# Designing a nanobody against an Hsp20 family protein

The starting design is a 121-residue nanobody set against an Hsp20/alpha crystallin family protein from a Myxococcales bacterium. All structures here are computer models, and the effects on binding are predicted from them rather than measured.

Target sequence: MNTETNKLEGRPTRVLYAPVDIFENDNGLHLRADLPGVTQEALEIRLHEGQLDIVGRRPLNPGRGEGFIEYRRRFQVPRHVDGSKVTARLDRGVLLVDLPKADAARPRVIPIQNG

Starting nanobody: QVQLQESGGGLVQAGGSLRLSCAASGRTDETLRMGWFRQAPGKEREFVAAINFLLDTTNYADSVKGRFTISRDNAKNTVYLQMNSLKPEDTAVYYCAAGRGISVKQAYDYWGQGTQVTVSS

Structure prediction before any mutation:
């Protein structure tokens, strides 16, 4: 039943560069990548030296055991993003990545001197 | 560079419980997944449990489902393995591992030195 993930290794039949939308709001950057047919087990995401690499694989012909499509996307995470707070979810072939701002703007506690 | 330090191992009677901790330090901002592996004498190291920080999901080996729970500290880069209903076959050195990728099949990049768990009958 779940053997299709094992068949998604080796050389892909086709490589496609995933369509991506990026927008920014008060909470940070938000990325949406279209990965149709990609399951969570066939999704690879790696963060290395500020670079976020996304690879998703799906069967070329589901249920046929013949080759696979590999979606690729790479982007640089901006320095104002807190990498430890990056989260993602995959919802019906759409990968949503949240890249929150770092807490660098936290109010500083300034001690009051009595003198 | 990420350093991992396990703690919480020890000797426990069958049916008992232990909680293992793994503290991550260094460049932990790129750690997307952490997990536990174990190795009994004369056997190959085997997967126990993993937590995917990016997707907020967990995975378990069939042999430990329902007995072990992996979790993390929200404020720290610390991962726990709660081990309940322990059996003698759970005796092993338990290793913490951390990776910069989320695939279950990808190798983990960093490993701890391990902590001994011994379950007596």
């Amino acid at each position: 039943m779940n053997t299709e993930t094992n068949k998604l290794e080796g050389r892909p039949t086709r490589v496609l560069y995933a369509p991506v939308d990026i927008f920014e709001n008060d909470n940070g950057l938000h990325l949406r990548a279209d990965l149709p047919g990609v399951t969570q087990e066939a999704l690879e995401i790696r963060l290395h030296e500020g670079q976020l690499d996304i690879v998703g694989r799906r069967p070329l012909n589901p249920g046929r055991g013949e080759g696979f499509i590999e979606y690729r996307r790479r982007f640089q995470v901006p320095r104002h993003v807190d990498g430890s707070k990056v989260t993602a979810r995959l919802d019906r072939g759409v990968l949503l990545v949240d890249l929150p701002k770092a807490d660098a703007a936290r109010p500083r506690v300034i001690p009051i001197q009595n003198g | 560079q990420v350093q991992l330090q396990e703690s919480g191992g020890g000797l426990v009677q069958a049916g008992g419980s232990l909680r293992l901790s793994c503290a991550a330090s260094g460049r932990t901002d790129e750690t997307l997944r952490m997990g536990w592996f174990r190795q009994a004498p004369g056997k190959e190291r085997e997967f126990v449990a993993a937590i995917n920080f990016l997707l907020d999901t967990t995975n378990y080996a069939d042999s430990v489902k329902g007995r072990f729970t992996i979790s993390r500290d929200n404020a720290k880069n610390t991962v726990y393995l709660q081990m309940n209903s322990l059996k003698p076959e759970d005796t092993a050195v338990y290793y913490c591992a951390a990776g910069r990728g989320i695939s279950v099949k990808q190798a983990y990049d960093y490993w701890g030195q391990g902590t001994q768990v011994t379950v007596s009958s």

Residues are numbered sequentially along each chain, not by an antibody scheme, and mutations always refer to the binder.

The nanobody lies along the target strand running from Leu43 to His48. In CDR1, Glu30 and Leu32 cover the end around target Leu47. In CDR2, Leu54 and Leu55 reach a neighboring strand at target Ala88. CDR3 pairs its backbone with the first strand through Arg100 and Ile102, while its Lys105 and Asp109 form salt bridges with target Glu9 and Arg46, respectively.

## L55Y

The L55Y variant is predicted to bind less strongly than the starting design. Leu55 rests against target Gln40 and Ala88, whereas tyrosine yields no reliable pose. The surroundings are largely nonpolar, so burying a hydroxyl may be costly. Leucine stays.

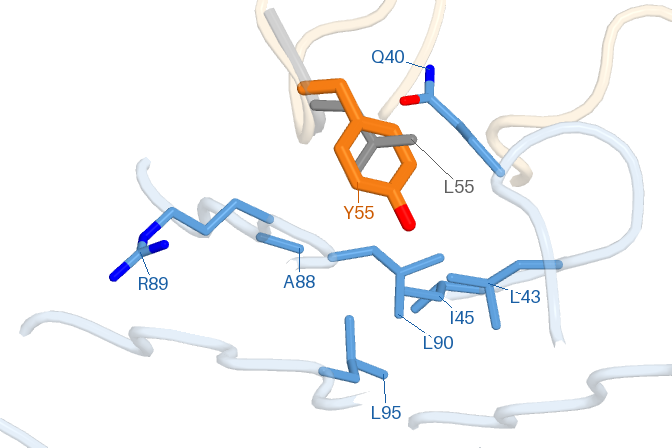
L55Y near target Gln40, Ile45 and Ala88, with the old side chain gray, the new one orange and target residues blue. Only one of the repeated predictions is pictured each time, with dashes for its possible hydrogen bonds; some don't hold up in repeat predictions, and the text doesn't count them.

## D29E, L54R and I102F

Together, D29E, L54R and I102F are expected to weaken binding greatly, and the model cannot place the variant confidently. Asp29 only grazes the target, but Leu54 and Ile102 both pack against target Ile45 and make backbone hydrogen bonds. Charge at 54 or bulk at 102 could disrupt this, though the effects cannot be separated. None is kept.

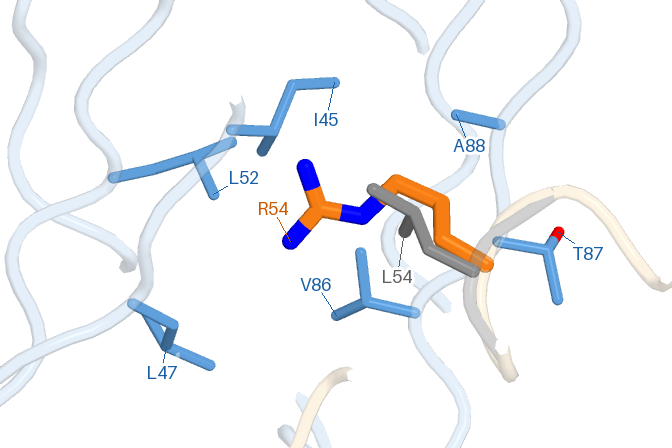
L54R laid onto the earlier design's pose, near target Ile45, Val86 and Ala88.

## L55F

With L55F, predicted binding rises above that of the starting design. Phenylalanine keeps leucine's contacts with target Gln40 and Ala88 and extends to Leu43, Ile45, Arg89 and Leu95, although binder Ile102 loses its packing against target Leu43 and Glu44. The ring seems to fill a hydrophobic hollow, and the contrast with tyrosine points to the hydroxyl as the earlier problem. This becomes the best design so far.

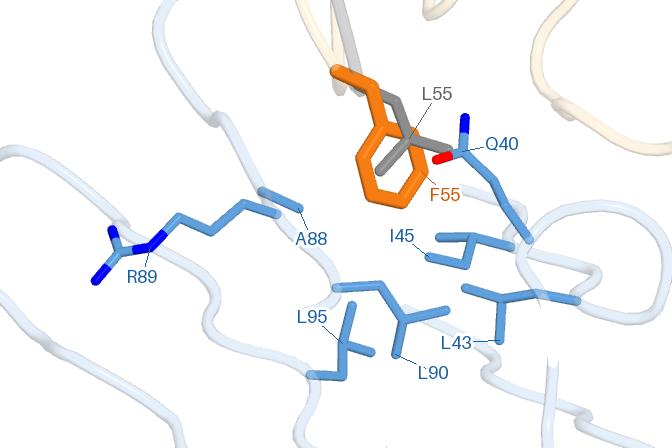
L55F among target Gln40, Leu43, Ile45, Ala88 and Leu95.

## S103V

The S103V variant is predicted to bind far less strongly than the best design so far. Ser103 sits against target Glu44, and with valine no convincing pose emerges. A branched, nonpolar side chain may fit poorly beside this acidic residue. Serine is retained.

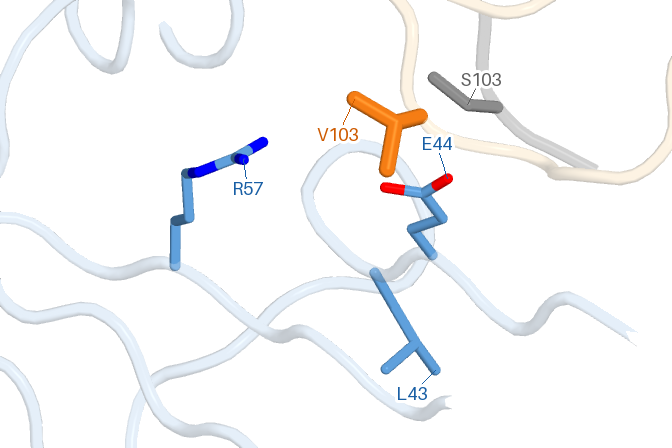
S103V beside target Leu43, Glu44 and Arg57.

## F55W

F55W is expected to weaken binding sharply. Phe55 nestles between the target strands carrying Ile45 and Ala88, but the tryptophan variant finds no dependable placement. Its double ring may be too large for the hollow, so Phe55 stays.

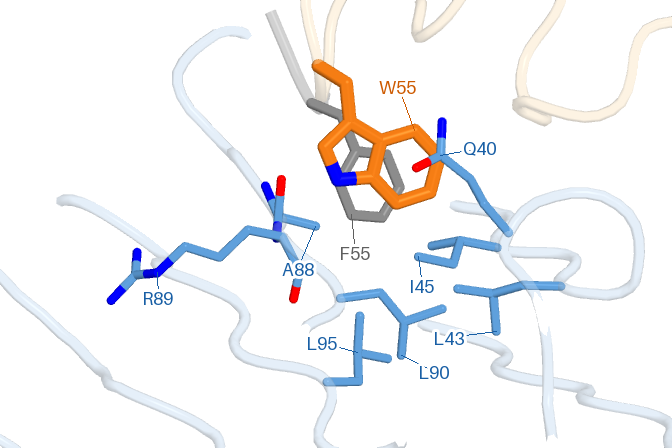
F55W near target Leu43, Ile45, Ala88 and Leu95.

## D109K

With D109K, predicted binding falls. The salt bridge from Asp109 to target Arg46 disappears, lysine finds no steady partner, and the pose shifts, bringing binder Ile102 back against target Leu43. Replacing an attractive charge with a repulsive one is the likely cost. Aspartate remains.

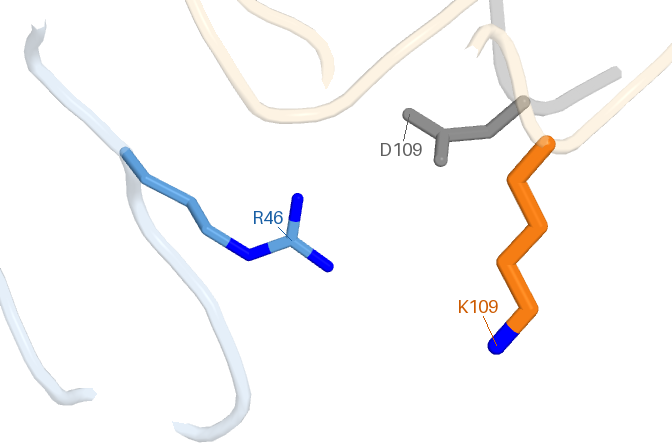
D109K and target Arg46.

## L54D, F55G and D109A

The variant combining L54D, F55G and D109A is predicted to bind much less strongly, and its pose is uncertain. It puts a charge where Leu54 meets target Ile45 and Val86, removes the ring at 55, and deletes the acid facing target Arg46. Any of these could contribute, and all are discarded.

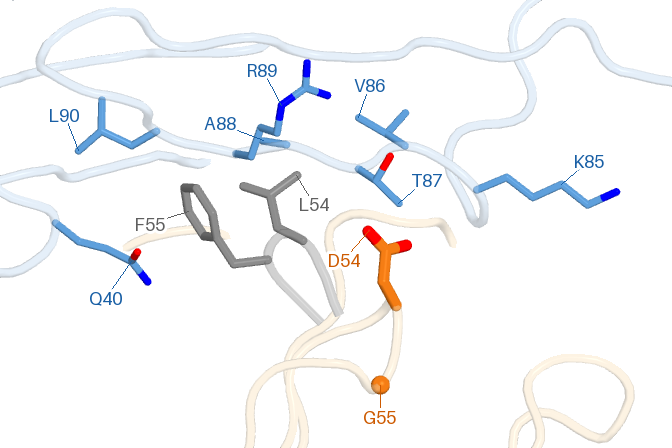
F55G and L54D laid onto the earlier design's pose, near target Gln40, Val86 and Ala88.

## R100Y

R100Y is expected to improve binding. Arg100 hydrogen-bonds to target His48 but holds a positive charge close to target Arg46. Tyrosine gives up that hydrogen bond, packs against both residues and preserves the backbone pairing with target Leu47. Relief of charge repulsion plausibly outweighs the lost bond. The best design so far now carries L55F and R100Y.

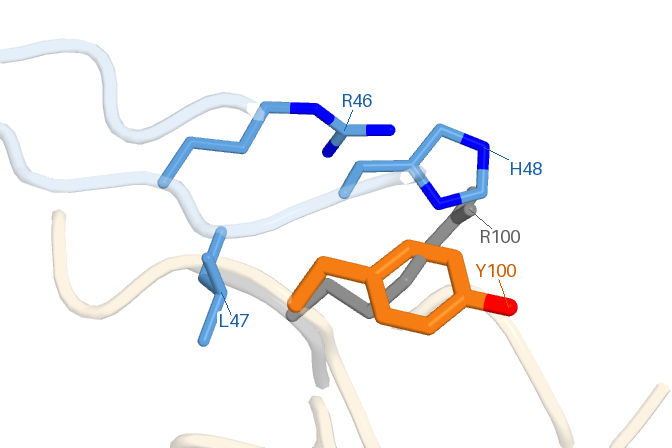
R100Y alongside target Arg46, Leu47 and His48.

## D29L, T31I and S103Q

With D29L, T31I and S103Q, predicted binding drops. Leu29 keeps the backbone hydrogen bond that Asp29 now makes with target Ser84, position 31 has no steady contact before or after, and Gln103 lies against target Glu44 as serine does. These contacts do not explain the decline, and the set is dropped.

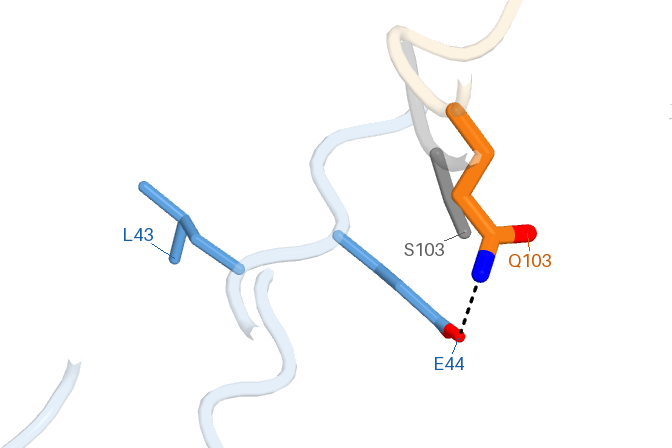
S103Q beside target Leu43 and Glu44.

## D29L

The D29L variant is also predicted to bind less strongly than the best design so far. The backbone bond to target Ser84 is lost, and leucine merely brushes target Asp82, Gly83 and Ser84. This polar spot seems to offer a hydrophobic side chain little. D29L could therefore account for the preceding result, without implicating T31I or S103Q. Asp29 stays.

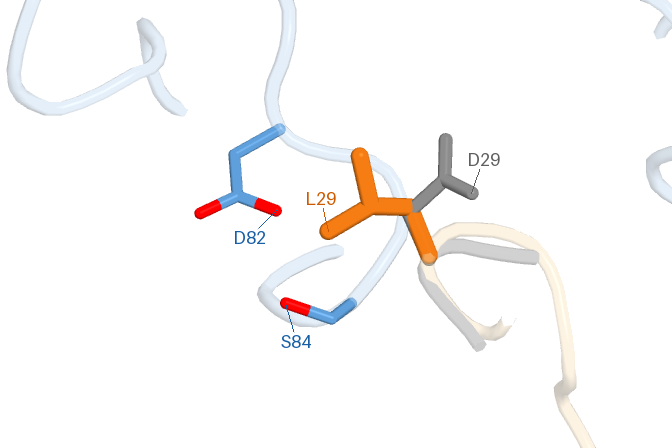
D29L near target Asp82 and Ser84.

## L54W, F55Q and Y100W

L54W, F55Q and Y100W together are expected to weaken binding substantially, leaving no trustworthy pose. The variant adds bulk beside target Val86 and His48 and puts a polar amide in the hollow at Ile45. With so much altered, no single mutation can be blamed, and none is carried forward.

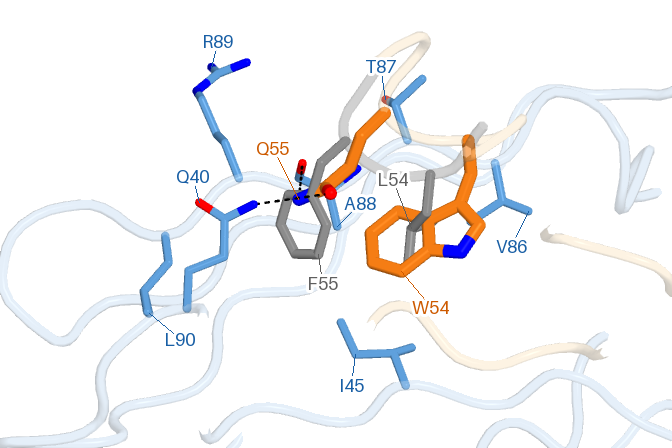
L54W and F55Q near target Gln40, Ile45, Val86 and Ala88.

## N52V

With N52V, predicted binding goes down. Asn52 only skims target Gln40, and valine makes no lasting contact. Binder Ser103 also loses its packing against target Glu44, so asparagine may help indirectly by positioning the loops. It is retained.

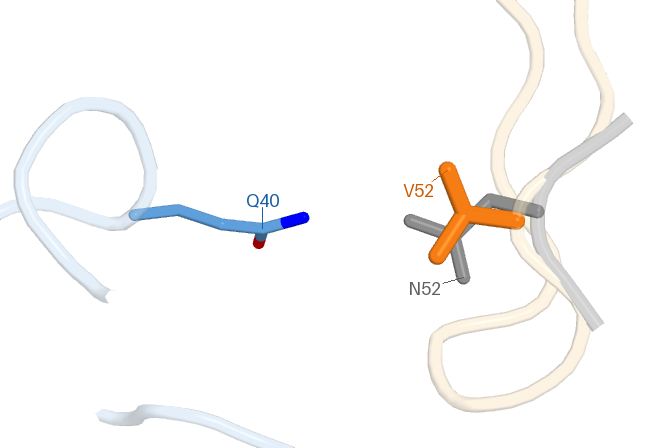
N52V and target Gln40.

## T57L

The T57L variant is predicted to bind about as strongly as the best design so far. Leucine turns threonine's glancing contact with target Gln40 into real packing, and binder Ile102 regains target Glu44. Extra contact at this polar edge apparently earns little, and Thr57 stays.

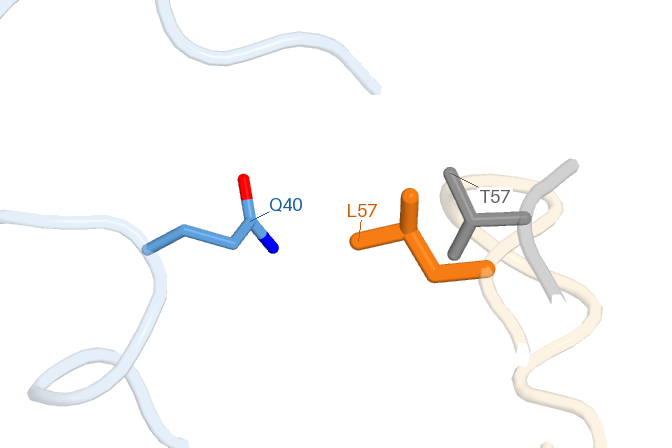
T57L and target Gln40.

## E30D

E30D is expected to weaken binding severely. Glu30 lies along target Leu47, His48 and Glu49 and hydrogen-bonds to the backbone of Glu49 and Gly50, while the aspartate variant has no confident placement. The charge is unchanged, so reach is the likely issue: aspartate is one methylene shorter. Glutamate is kept.

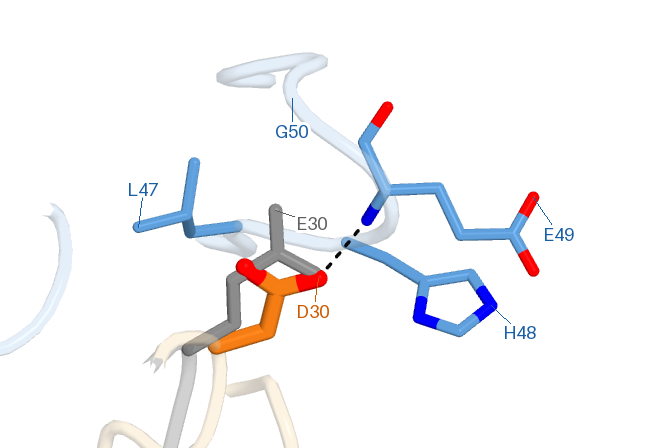
E30D beside target Leu47, His48, Glu49 and Gly50.

## L54I, S103Q and Q106G

With L54I, S103Q and Q106G, predicted binding goes up. Ile54 still packs against target Val86 and Ala88, but lacks leucine's contacts with Ile45 and Thr87 and its backbone bond to Ala88. Where serine simply touches target Glu44, Gln103 packs against Leu43 and Glu44, hydrogen-bonds to the backbone of Glu41 and Leu43, and bonds to Glu44 through its own backbone. Gly106 gives up glutamine's faint contact with the same strand.

Elsewhere, binder Thr57 gains a hydrogen bond to target Gln40, and Ile102 gains packing and a backbone bond to target Glu44. Binder Glu30 and Phe55 lose their packing against target Glu49 and Leu95, respectively.

The richer hydrogen bonding may explain the gain, but no mutation can take sole credit. Gln103 lacks these bonds in the earlier S103Q combination, so context seems to matter. All three join the best design so far.

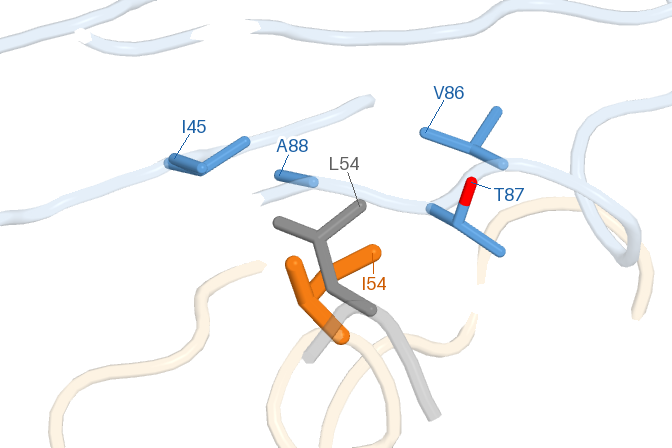
L54I near target Ile45, Val86, Thr87 and Ala88.

## I54K

The I54K variant is predicted to bind far less strongly. Ile54 covers the nonpolar side chains of target Val86 and Ala88, and lysine leaves the model without a credible pose. Burying a charge here is likely expensive, which also fits the variants containing Arg54 or Asp54. Isoleucine stays.

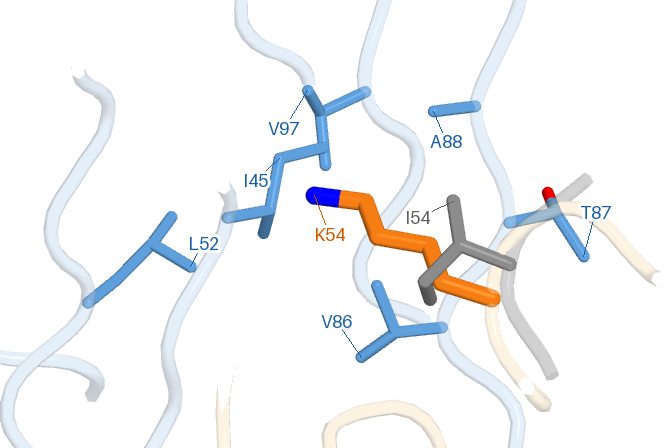
I54K laid onto the earlier design's pose, near target Ile45, Val86 and Ala88.

## The final design

The best design overall carries L54I, L55F, R100Y, S103Q and Q106G. It is predicted to bind far better than the start, with moderate confidence in the modelled interface.

Final nanobody: QVQLQESGGGLVQAGGSLRLSCAASGRTDETLRMGWFRQAPGKEREFVAAINFIFDTTNYADSVKGRFTISRDNAKNTVYLQMNSLKPEDTAVYYCAAGYGIQVKGAYDYWGQGTQVTVSS

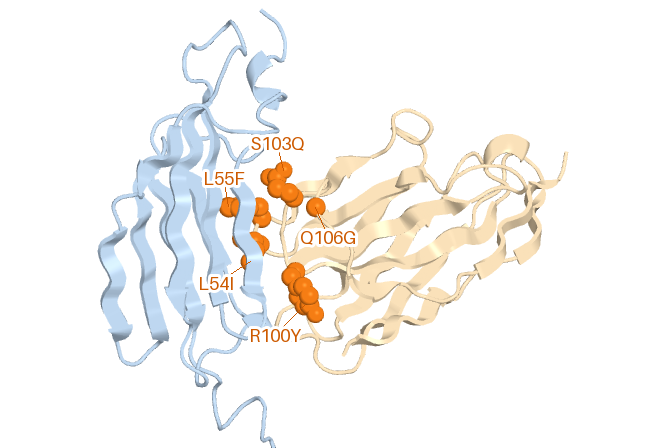
The final complex, with the target pale blue, the binder pale orange and side chains that differ from the start as orange spheres.

## What this target wants

The predictions favor a binder that pairs its backbone with target Ile45 and Leu47, here through Ile102 and Tyr100, and covers the adjacent hydrophobic surface with Leu32 and positions 54 and 55. Position 54 suits leucine or isoleucine. Position 55 does best with phenylalanine among the residues tried, and tyrosine and tryptophan are both disfavored.

Around this core, the models prefer a full-length glutamate at 30 to reach the target's Glu49–Gly50 backbone, and neutral tyrosine over arginine at 100. Position 103 appears to suit a polar residue, with glutamine able to hydrogen-bond to the target backbone. Asp29 and Asn52 are worth retaining, as is Asp109, although its salt bridge is not among the final contacts.

The predictions argue against charge at 54, positive side chains near target Arg46, and hydrophobic replacements at the polar positions 29, 52 and 103.